# Fitting a helical minibinder to a DUF4939 domain

This site on a DUF4939 domain-containing protein from Austropuccinia psidii MF-1 mixes leucines, isoleucines and aromatic rings with serines and charges of both signs. A binder must cover the greasy surfaces without stranding polar groups away from water. Ours is a helical minibinder of 64 residues.

Target sequence: MKAPYSFDGTKAYKLRVFIQSCQLIFHNETENFYSDRKKVLYSISFLTGRAGKWIEPYLPNISNEDPSYLLNNLQLFETQLFTLFSDPKEVRKAEKELDNIMMKESGQVSFYIADFRSLISRIGD

Starting binder: MTREEVIAELRQVNRQLLEAMRHNRALFAKYGDSDDKEAQAEVFKATKEVERLAQRQDELKAML

This is the structural model for those sequences.
């Protein structure tokens, strides 16, 4: 069985590999991974370090059934992981470049920033 | 099962799931991504326990 390597949030280049490894598992075991909650809980099992500390405050409310709650929403979970643990220097650089470029938009990092804003609005801004 | 029995078991499963999730995270703090066969077996067992409890949680909720 190929379990995902753990993700501790310190090496941003590993984030996409981690997400892809989890997605591969979900596709290979569709009967077991029939819901976003099962997928999110599986992924959380391999979070350590900074990423583990980030998720810990959500665990006590594991009985929450709201579809918009982080533990019940795979897209939100993956988006927040990306926003918080992608290369912070690259996110800050992209934000600065957006401010300074004036009329020119986007790029891969700009896509990540848009996902973060969507995430913040779902948490109840 | 009666509704009261389902609710009681669901509370127990929720507590067990939280403990199982934290146990899995502690294993990674202890072993990291070791290629050691015993460490991998512990991680696998801990992961399967989380999956079992999550499935039981869903089964119990469906009884309500």
């Amino acid at each position: 069985m190929k379990a995902p390597y753990s993700f501790d949030g310190t090496k941003a280049y590993k984030l996409r590999v981690f997400i892809q490894s989890c997605q591969l598992i979900f596709h290979n075991e569709t009967e077991n991974f029939y819901s976003d909650r099962k997928k999110v809980l599986y992924s959380i099992s391999f979070l350590t370090g900074r990423a583990g500390k980030w998720i810990e405050p959500y665990l006590p409310n594991i009985s929450n059934e709201d579809p918009s709650y982080l533990l019940n929403n795979l897209q939100l979970f993956e988006t927040q992981l990306f926003t918080l643990f992608s290369d912070p220097k690259e996110v800050r650089k992209a934000e600065k470049e957006l401010d300074n470029i004036m009329m020119k938009e986007s790029g891969q990092v700009s896509f990540y920033i848009a996902d973060f804003r969507s995430l913040i609005s779902r948490i109840g801004d | 099962m009666t509704r009261e029995e389902v609710i009681a078991e669901l509370r127990q499963v929720n507590r067990q799931l939280l403990e199982a999730m934290r146990h899995n995270r502690a294993l990674f703090a202890k072993y990291g991504d070791s290629d050691d066969k015993e460490a991998q077996a512990e991680v696998f067992k801990a992961t399967k326990e989380v999956e079992r409890l999550a499935q039981r949680q869903d089964e119990l909720k469906a009884m309500l």

All structures and binding effects here, however plausible, are computed predictions rather than measurements. Each mutant is made from the current lead, the best design so far, and compared with it. Residues belong to the binder unless assigned to the target.

## 1. Leu18Ile, Arg22Tyr and Phe28Trp

In the first helix, Leu18 rests on target Leu59, Arg22 pairs with target Glu56, and Phe28 covers target Ser6, Ser45, Phe46 and Thr48. This mutant brings a large loss of predicted affinity. No reliable placement emerges. Removing a salt bridge or enlarging the ring could be responsible, but the substitutions cannot be separated.

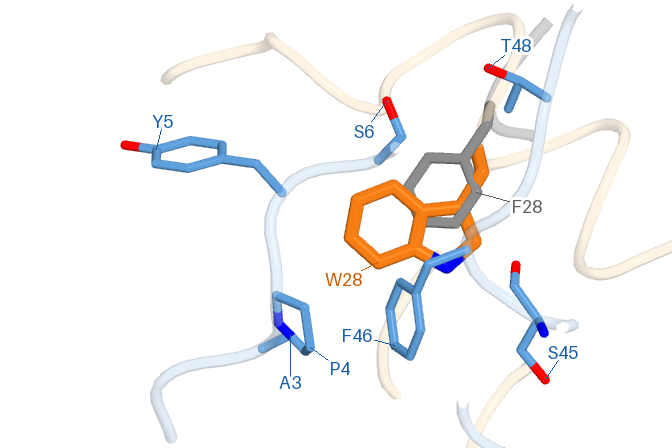
Phe28Trp, overlaid on the earlier pose near target Ser6, Ser45, Phe46 and Thr48, with the old side chain gray, the new one orange and target residues blue. The close-ups each come from a single predicted structure, whose polar contacts are dashed; the text goes by what most predictions agree on, which may be fewer bonds.

## 2. Met21Ile

Met21, in the first helix, lies against target Leu41 and Ile44. If Met21Ile is made, binding is predicted to be much better, and this mutant becomes the current lead.

Ile21 touches target Ile44 and Leu59. On the second helix, Lys48 gains a salt bridge to target Glu29, Ala54 meets target Lys38, and Gln55 hydrogen-bonds to target Tyr34. A shorter, stiffer hydrophobic side chain may let both helices settle more closely.

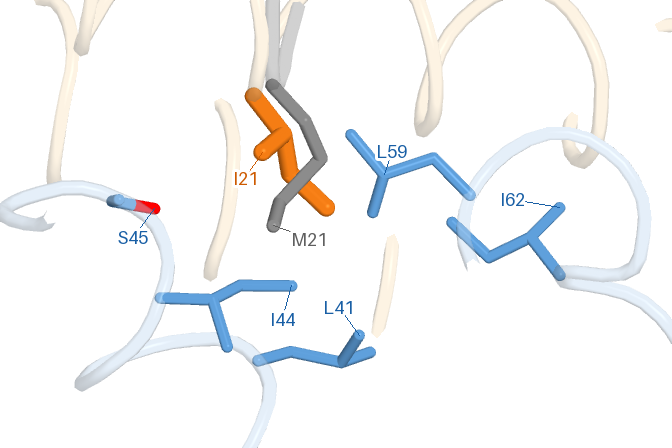
Met21Ile among target Leu41, Ile44, Leu59 and Ile62.

## 3. Asn24Lys, Asp33Arg and Lys61His

Asn24 touches target Ser45, while loop residue Asp33 contacts target Tyr5 and hydrogen-bonds to target Ser6. Lys61 pairs with target Glu65. Carrying these substitutions, the binder is predicted to be far weaker than the current lead. Its position becomes uncertain. New positive charges may disrupt the serine contacts, though no substitution can be blamed individually.

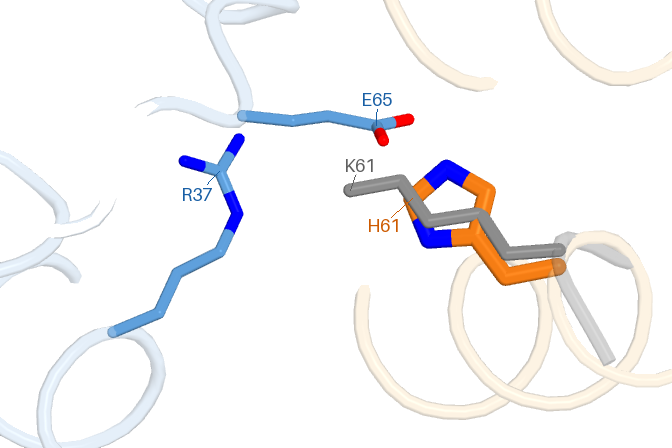
Lys61His, overlaid on the earlier pose beside target Arg37 and Glu65.

## 4. Lys61Leu

Near the end of the second helix, Lys61 lies between the attraction of target Glu65 and the like charge of target Arg37. For the Lys61Leu mutant, computed affinity declines steeply. The binder adopts another pose, with Leu61 against target Ser110. A greasy side chain may be poorly suited to the charged surroundings of the original position.

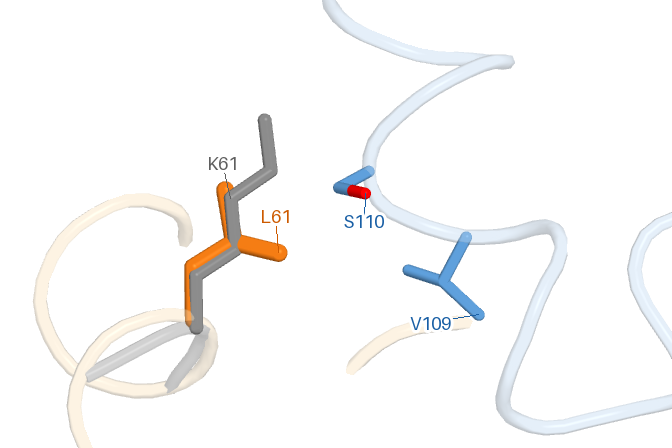
Lys61Leu near target Val109 and Ser110, with the old binder overlaid on the new pose.

## 5. Thr47Val

Thr47, in the second helix, leans on target Tyr42. Valine keeps its shape but exchanges the hydroxyl for a methyl. Here Thr47Val sharply lowers predicted binding.

Val47 touches target Tyr42 and Phe46, and Arg25 gains contact with target Glu56, but the bridge from Lys48 to target Glu29 disappears. The hydroxyl may matter, although these contacts hardly explain so large a loss.

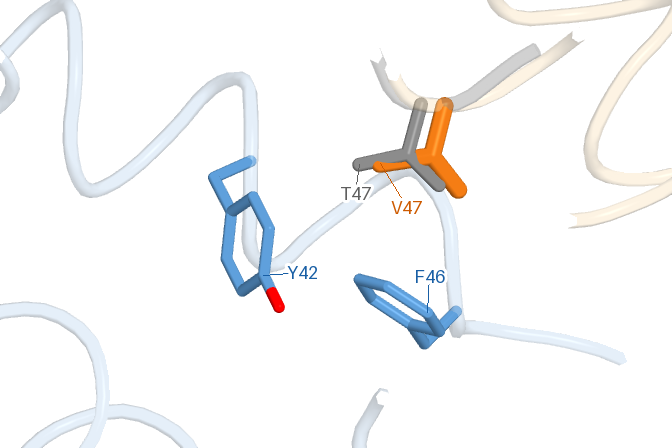
Thr47Val beside target Tyr42 and Phe46.

## 6. Asn24Gln

Asn24 rests on target Ser45, and glutamine extends its amide by one carbon. Predicted binding after Asn24Gln is better than that of the current lead, which this mutant replaces.

Gln24 hydrogen-bonds to the backbone of target Ser45, probably thanks to its longer reach. Arg25 gains a bond to the backbone of target Ile44, Ile21 trades that residue for target Ile62, and Asp33 leaves target Tyr5.

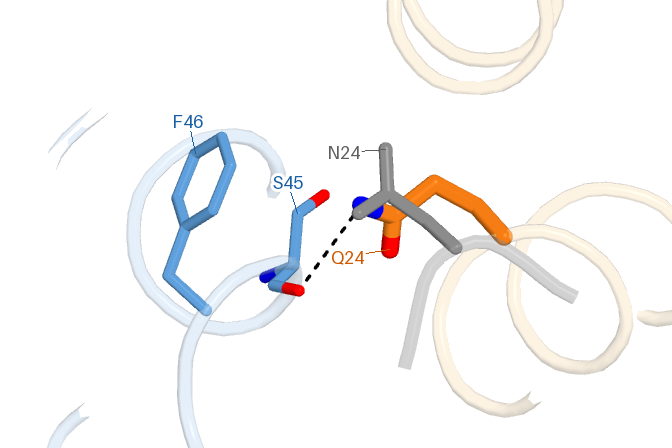
Asn24Gln beside target Ser45 and Phe46.

## 7. Thr47Glu

Thr47 still lies against target Tyr42. Thr47Glu gives a large loss of predicted affinity. Glu47 keeps that contact, but the pose shifts and Lys61 loses its bridge to target Glu65. Since valine also fares badly, this position may need threonine's combination of small size and neutral polarity.

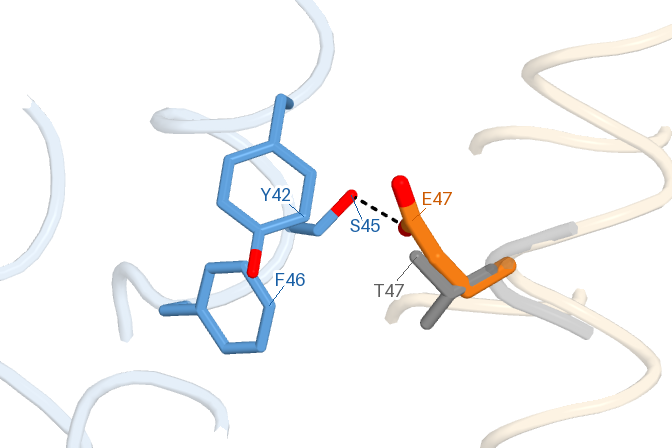
Thr47Glu near target Tyr42, Ser45 and Phe46.

## 8. Asn14Lys, Arg22Lys and Arg25Lys

Asn14 grazes target Ile62 and Ser63. Both arginines pair with target Glu56, and Arg25 also hydrogen-bonds to the backbone of target Ile44, Leu47 and Gly52. If all three become lysine, modelled binding is much poorer.

The binder relocates: Lys14 meets target Met102 and Ile113, Lys22 pairs with target Asp99, and Lys25 touches target Val91. Lysine keeps arginine's charge but lacks its broad array of hydrogen-bond donors, which may help explain the move, though Asn14Lys could also contribute.

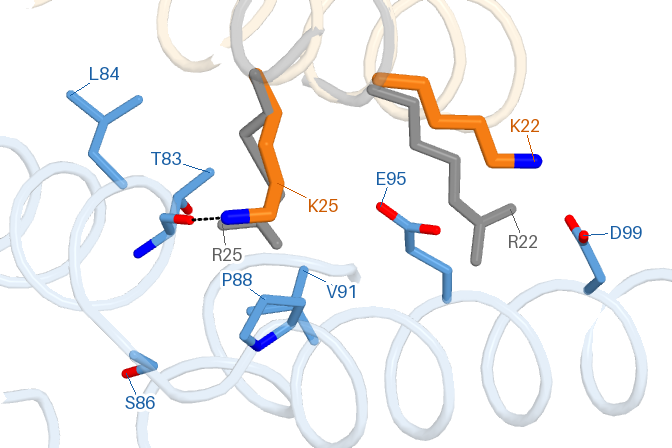
Arg22Lys and Arg25Lys near target Val91, Glu95 and Asp99, with the old binder overlaid on the new pose.

## 9. Gln24Asp

Gln24 touches target Ser45 and hydrogen-bonds to its backbone. Carrying Gln24Asp, the binder is expected to be much weaker than the current lead. No dependable pose is found. Asparagine is about as short and does far better, so the likely problem is aspartate's negative charge, or its inability to donate a hydrogen bond.

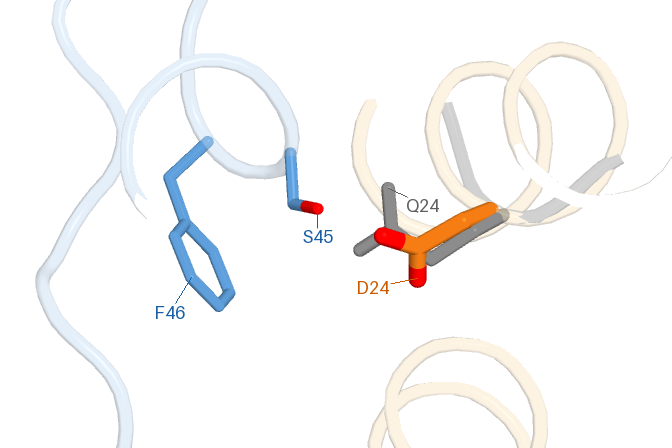
Gln24Asp, overlaid on the earlier pose beside target Ser45 and Phe46.

## 10. Arg25Glu, Gln55Arg and Asp58Val

Arg25 engages the target backbone and target Glu56. On the second helix, Gln55 skims target Tyr34 and Lys38, and Asp58 hydrogen-bonds to that tyrosine. For this mutant, predicted affinity declines heavily. The binder has no convincing placement. Glu25 would face an acid, Arg55 would approach a lysine, and Val58 cannot keep the hydrogen bond, so any could contribute.

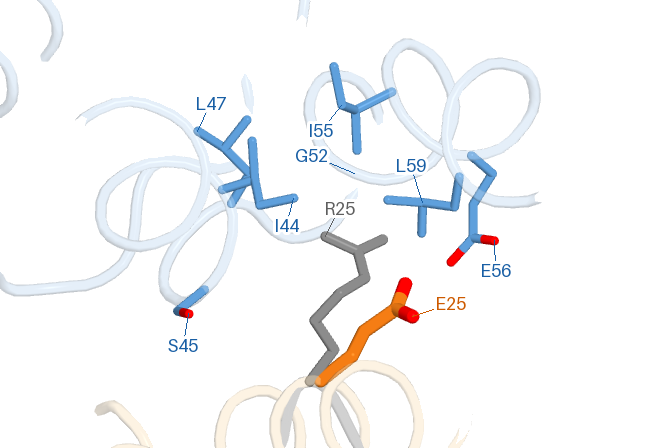
Arg25Glu, overlaid on the earlier pose near target Ile44, Leu47, Gly52 and Glu56.

## 11. Leu18Ile, Phe28His and Lys37Pro

Leu18 touches target Leu59, and Phe28 covers target Ser6, Phe46 and Thr48. Lys37, in the second helix, has no lasting target contact. Here the substitutions raise predicted binding and become part of the current lead.

Ile18 spreads across target Leu59, Pro60 and Ile62, His28 retains target Ser6 and Phe46, and Pro37 stays clear. Asn14 now touches target Ile62, Ile21 returns from there to target Ile44, and Arg25 trades its bond to Ile44 for contact with target Ser45. Broader hydrophobic packing or a stiffer backbone could help, but the credit cannot be divided.

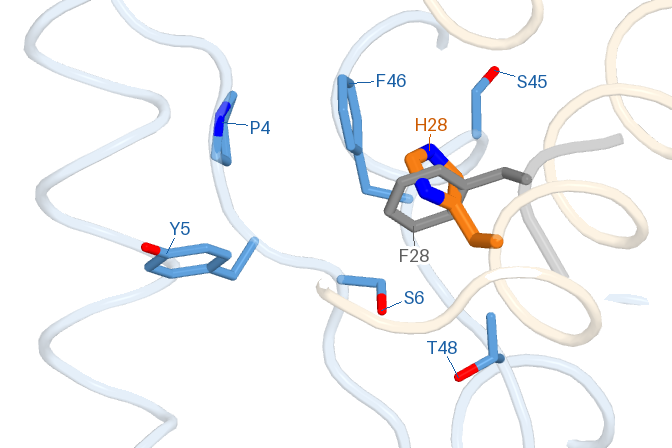
Phe28His near target Ser6, Ser45, Phe46 and Thr48.

## 12. Asn14Leu, His28Gln and Asp33Val

Asn14 contacts target Ile62, His28 contacts target Ser6 and Phe46, and Asp33 contacts target Tyr5. Predicted binding after these substitutions is worse than that of the current lead.

The replacements keep those partners, and Leu14 adds target Ser63. Elsewhere, Gln24 gains a hydrogen bond to target Ser45, while Ile18 leaves target Pro60 and Lys61 loosens against target Glu65. These mixed changes offer no clear explanation.

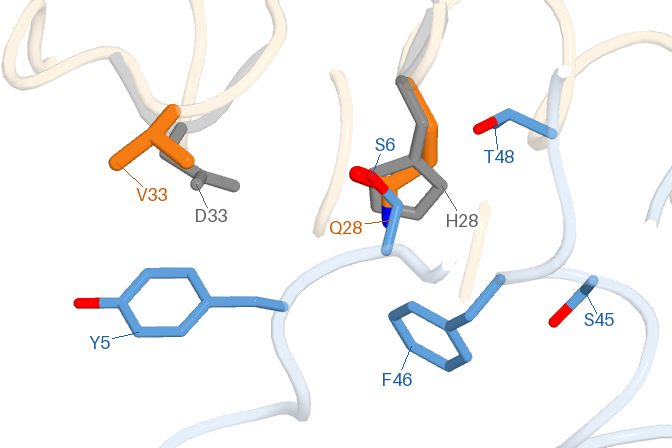
His28Gln and Asp33Val near target Tyr5, Ser6 and Phe46.

## 13. Lys61Asp

Lys61 pairs with target Glu65 while sitting near target Arg37. Lys61Asp leaves predicted affinity roughly at parity, and the current lead stays.

Asp61 now faces a like charge in target Glu65, Ile18 leaves target Pro60, and Ala54 leaves target Lys38. The salt bridge therefore seems dispensable. Given the leucine result, polarity may matter more here than the sign of the charge.

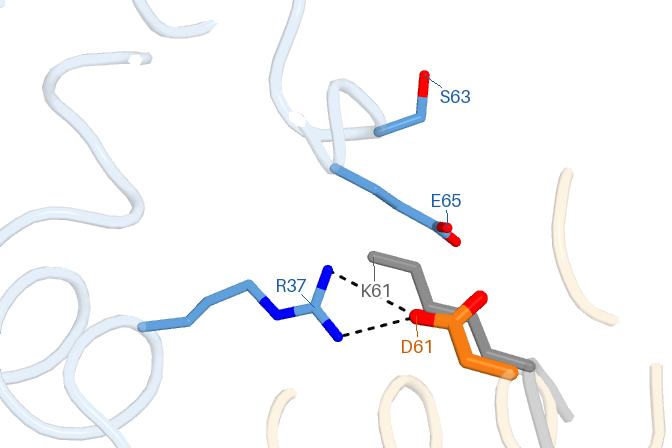
Lys61Asp near target Arg37, Ser63 and Glu65.

## 14. Ala29Gly

Ala29, in the first helix, only brushes target Thr48. If Ala29Gly is made, binding is likely to be comparable, so alanine is kept. Gly29 makes the same marginal contact, suggesting that the methyl contributes little.

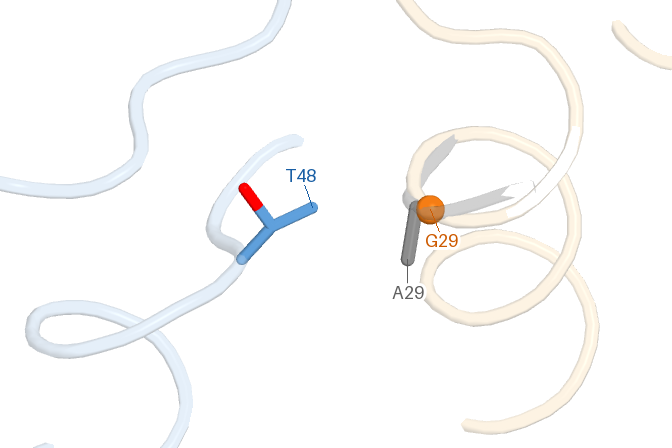
Ala29Gly beside target Thr48.

## 15. Asn14Val, His28Val and Gln55Asn

Asn14 touches target Ile62, His28 touches target Ser6 and Phe46, and Gln55 hydrogen-bonds to target Tyr34 and Lys38. Carrying these substitutions, the binder is predicted to be about as strong as the current lead, which is retained.

Val14 makes only glancing contact, Val28 adds target Thr48, and Asn55 preserves the hydrogen bonds. Ala29 and Thr47 gain packing, while Glu51 loses its bond to target Asn32. Gains may offset losses, but a ring at position 28 appears optional.

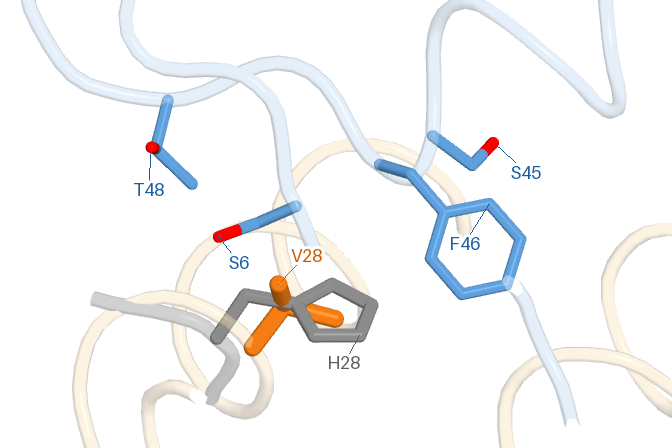
His28Val near target Ser6, Phe46 and Thr48.

## 16. Arg25Ile, Asp33Glu and Val50Ala

Arg25 pairs with target Glu56 and hydrogen-bonds to the backbone of target Leu47 and Gly52. Asp33 touches target Tyr5, and Val50 grazes target Ser45. For this mutant, computed affinity declines.

Ile25 lies on target Ser45 and Thr48, Glu33 keeps target Tyr5, and Ala50 loses contact. His28 shifts from target Ser6 to Ser45, and Gln55 loses its bond to target Lys38. Removing arginine's polar network is a plausible cause, though it is not tested alone.

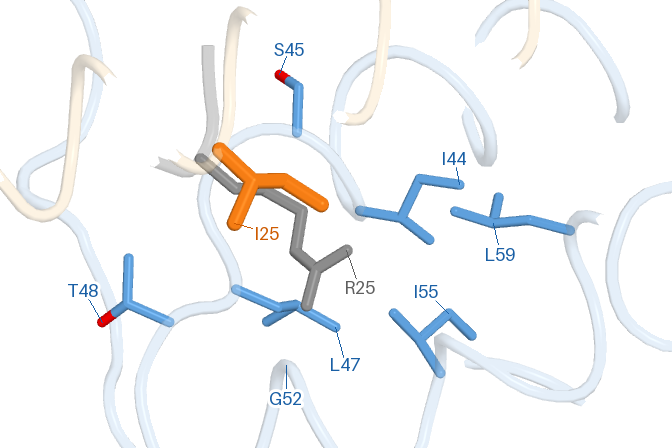
Arg25Ile near target Ser45, Leu47, Thr48 and Gly52.

## What this target wants

The best design is mutant 11, carrying Leu18Ile, Met21Ile, Asn24Gln, Phe28His and Lys37Pro. It has a confidently modelled interface and is predicted to bind far better than the starting binder.

Final binder: MTREEVIAELRQVNRQLIEAIRHQRALHAKYGDSDDPEAQAEVFKATKEVERLAQRQDELKAML

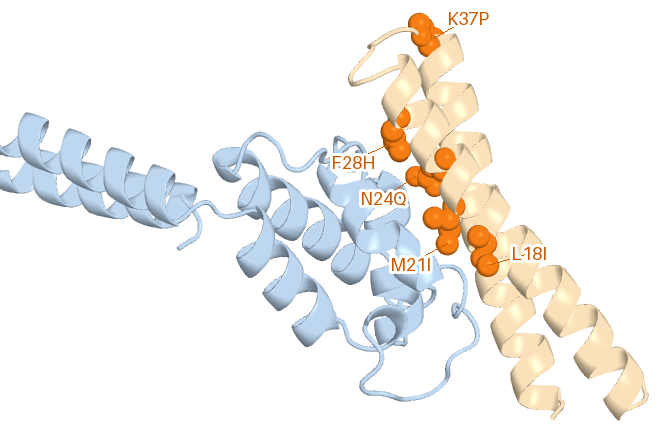
The final complex, with the target pale blue, the binder pale orange and side chains that differ from the start as orange spheres.

The predictions favor aliphatic side chains at positions 17, 18 and 21 against target Ile44, Leu59, Pro60 and Ile62, with the clearest support for Ile21. Position 24 prefers a neutral amide, especially glutamine, against target Ser45. Arg22 and Arg25 pair with target Glu56, and Arg25 also grips the target backbone. Every mutant replacing either arginine fares worse, although always alongside other substitutions.

On the second helix, the favored design keeps Thr47 and presents polar side chains at 51, 55, 57 and 58 to target Asn32, Tyr34, Arg37 and Lys38. Positions 28 and 29 appear more forgiving, and 61 accepts either lysine or aspartate. The predictions argue against aspartate at 24, valine or glutamate at 47, and leucine at 61.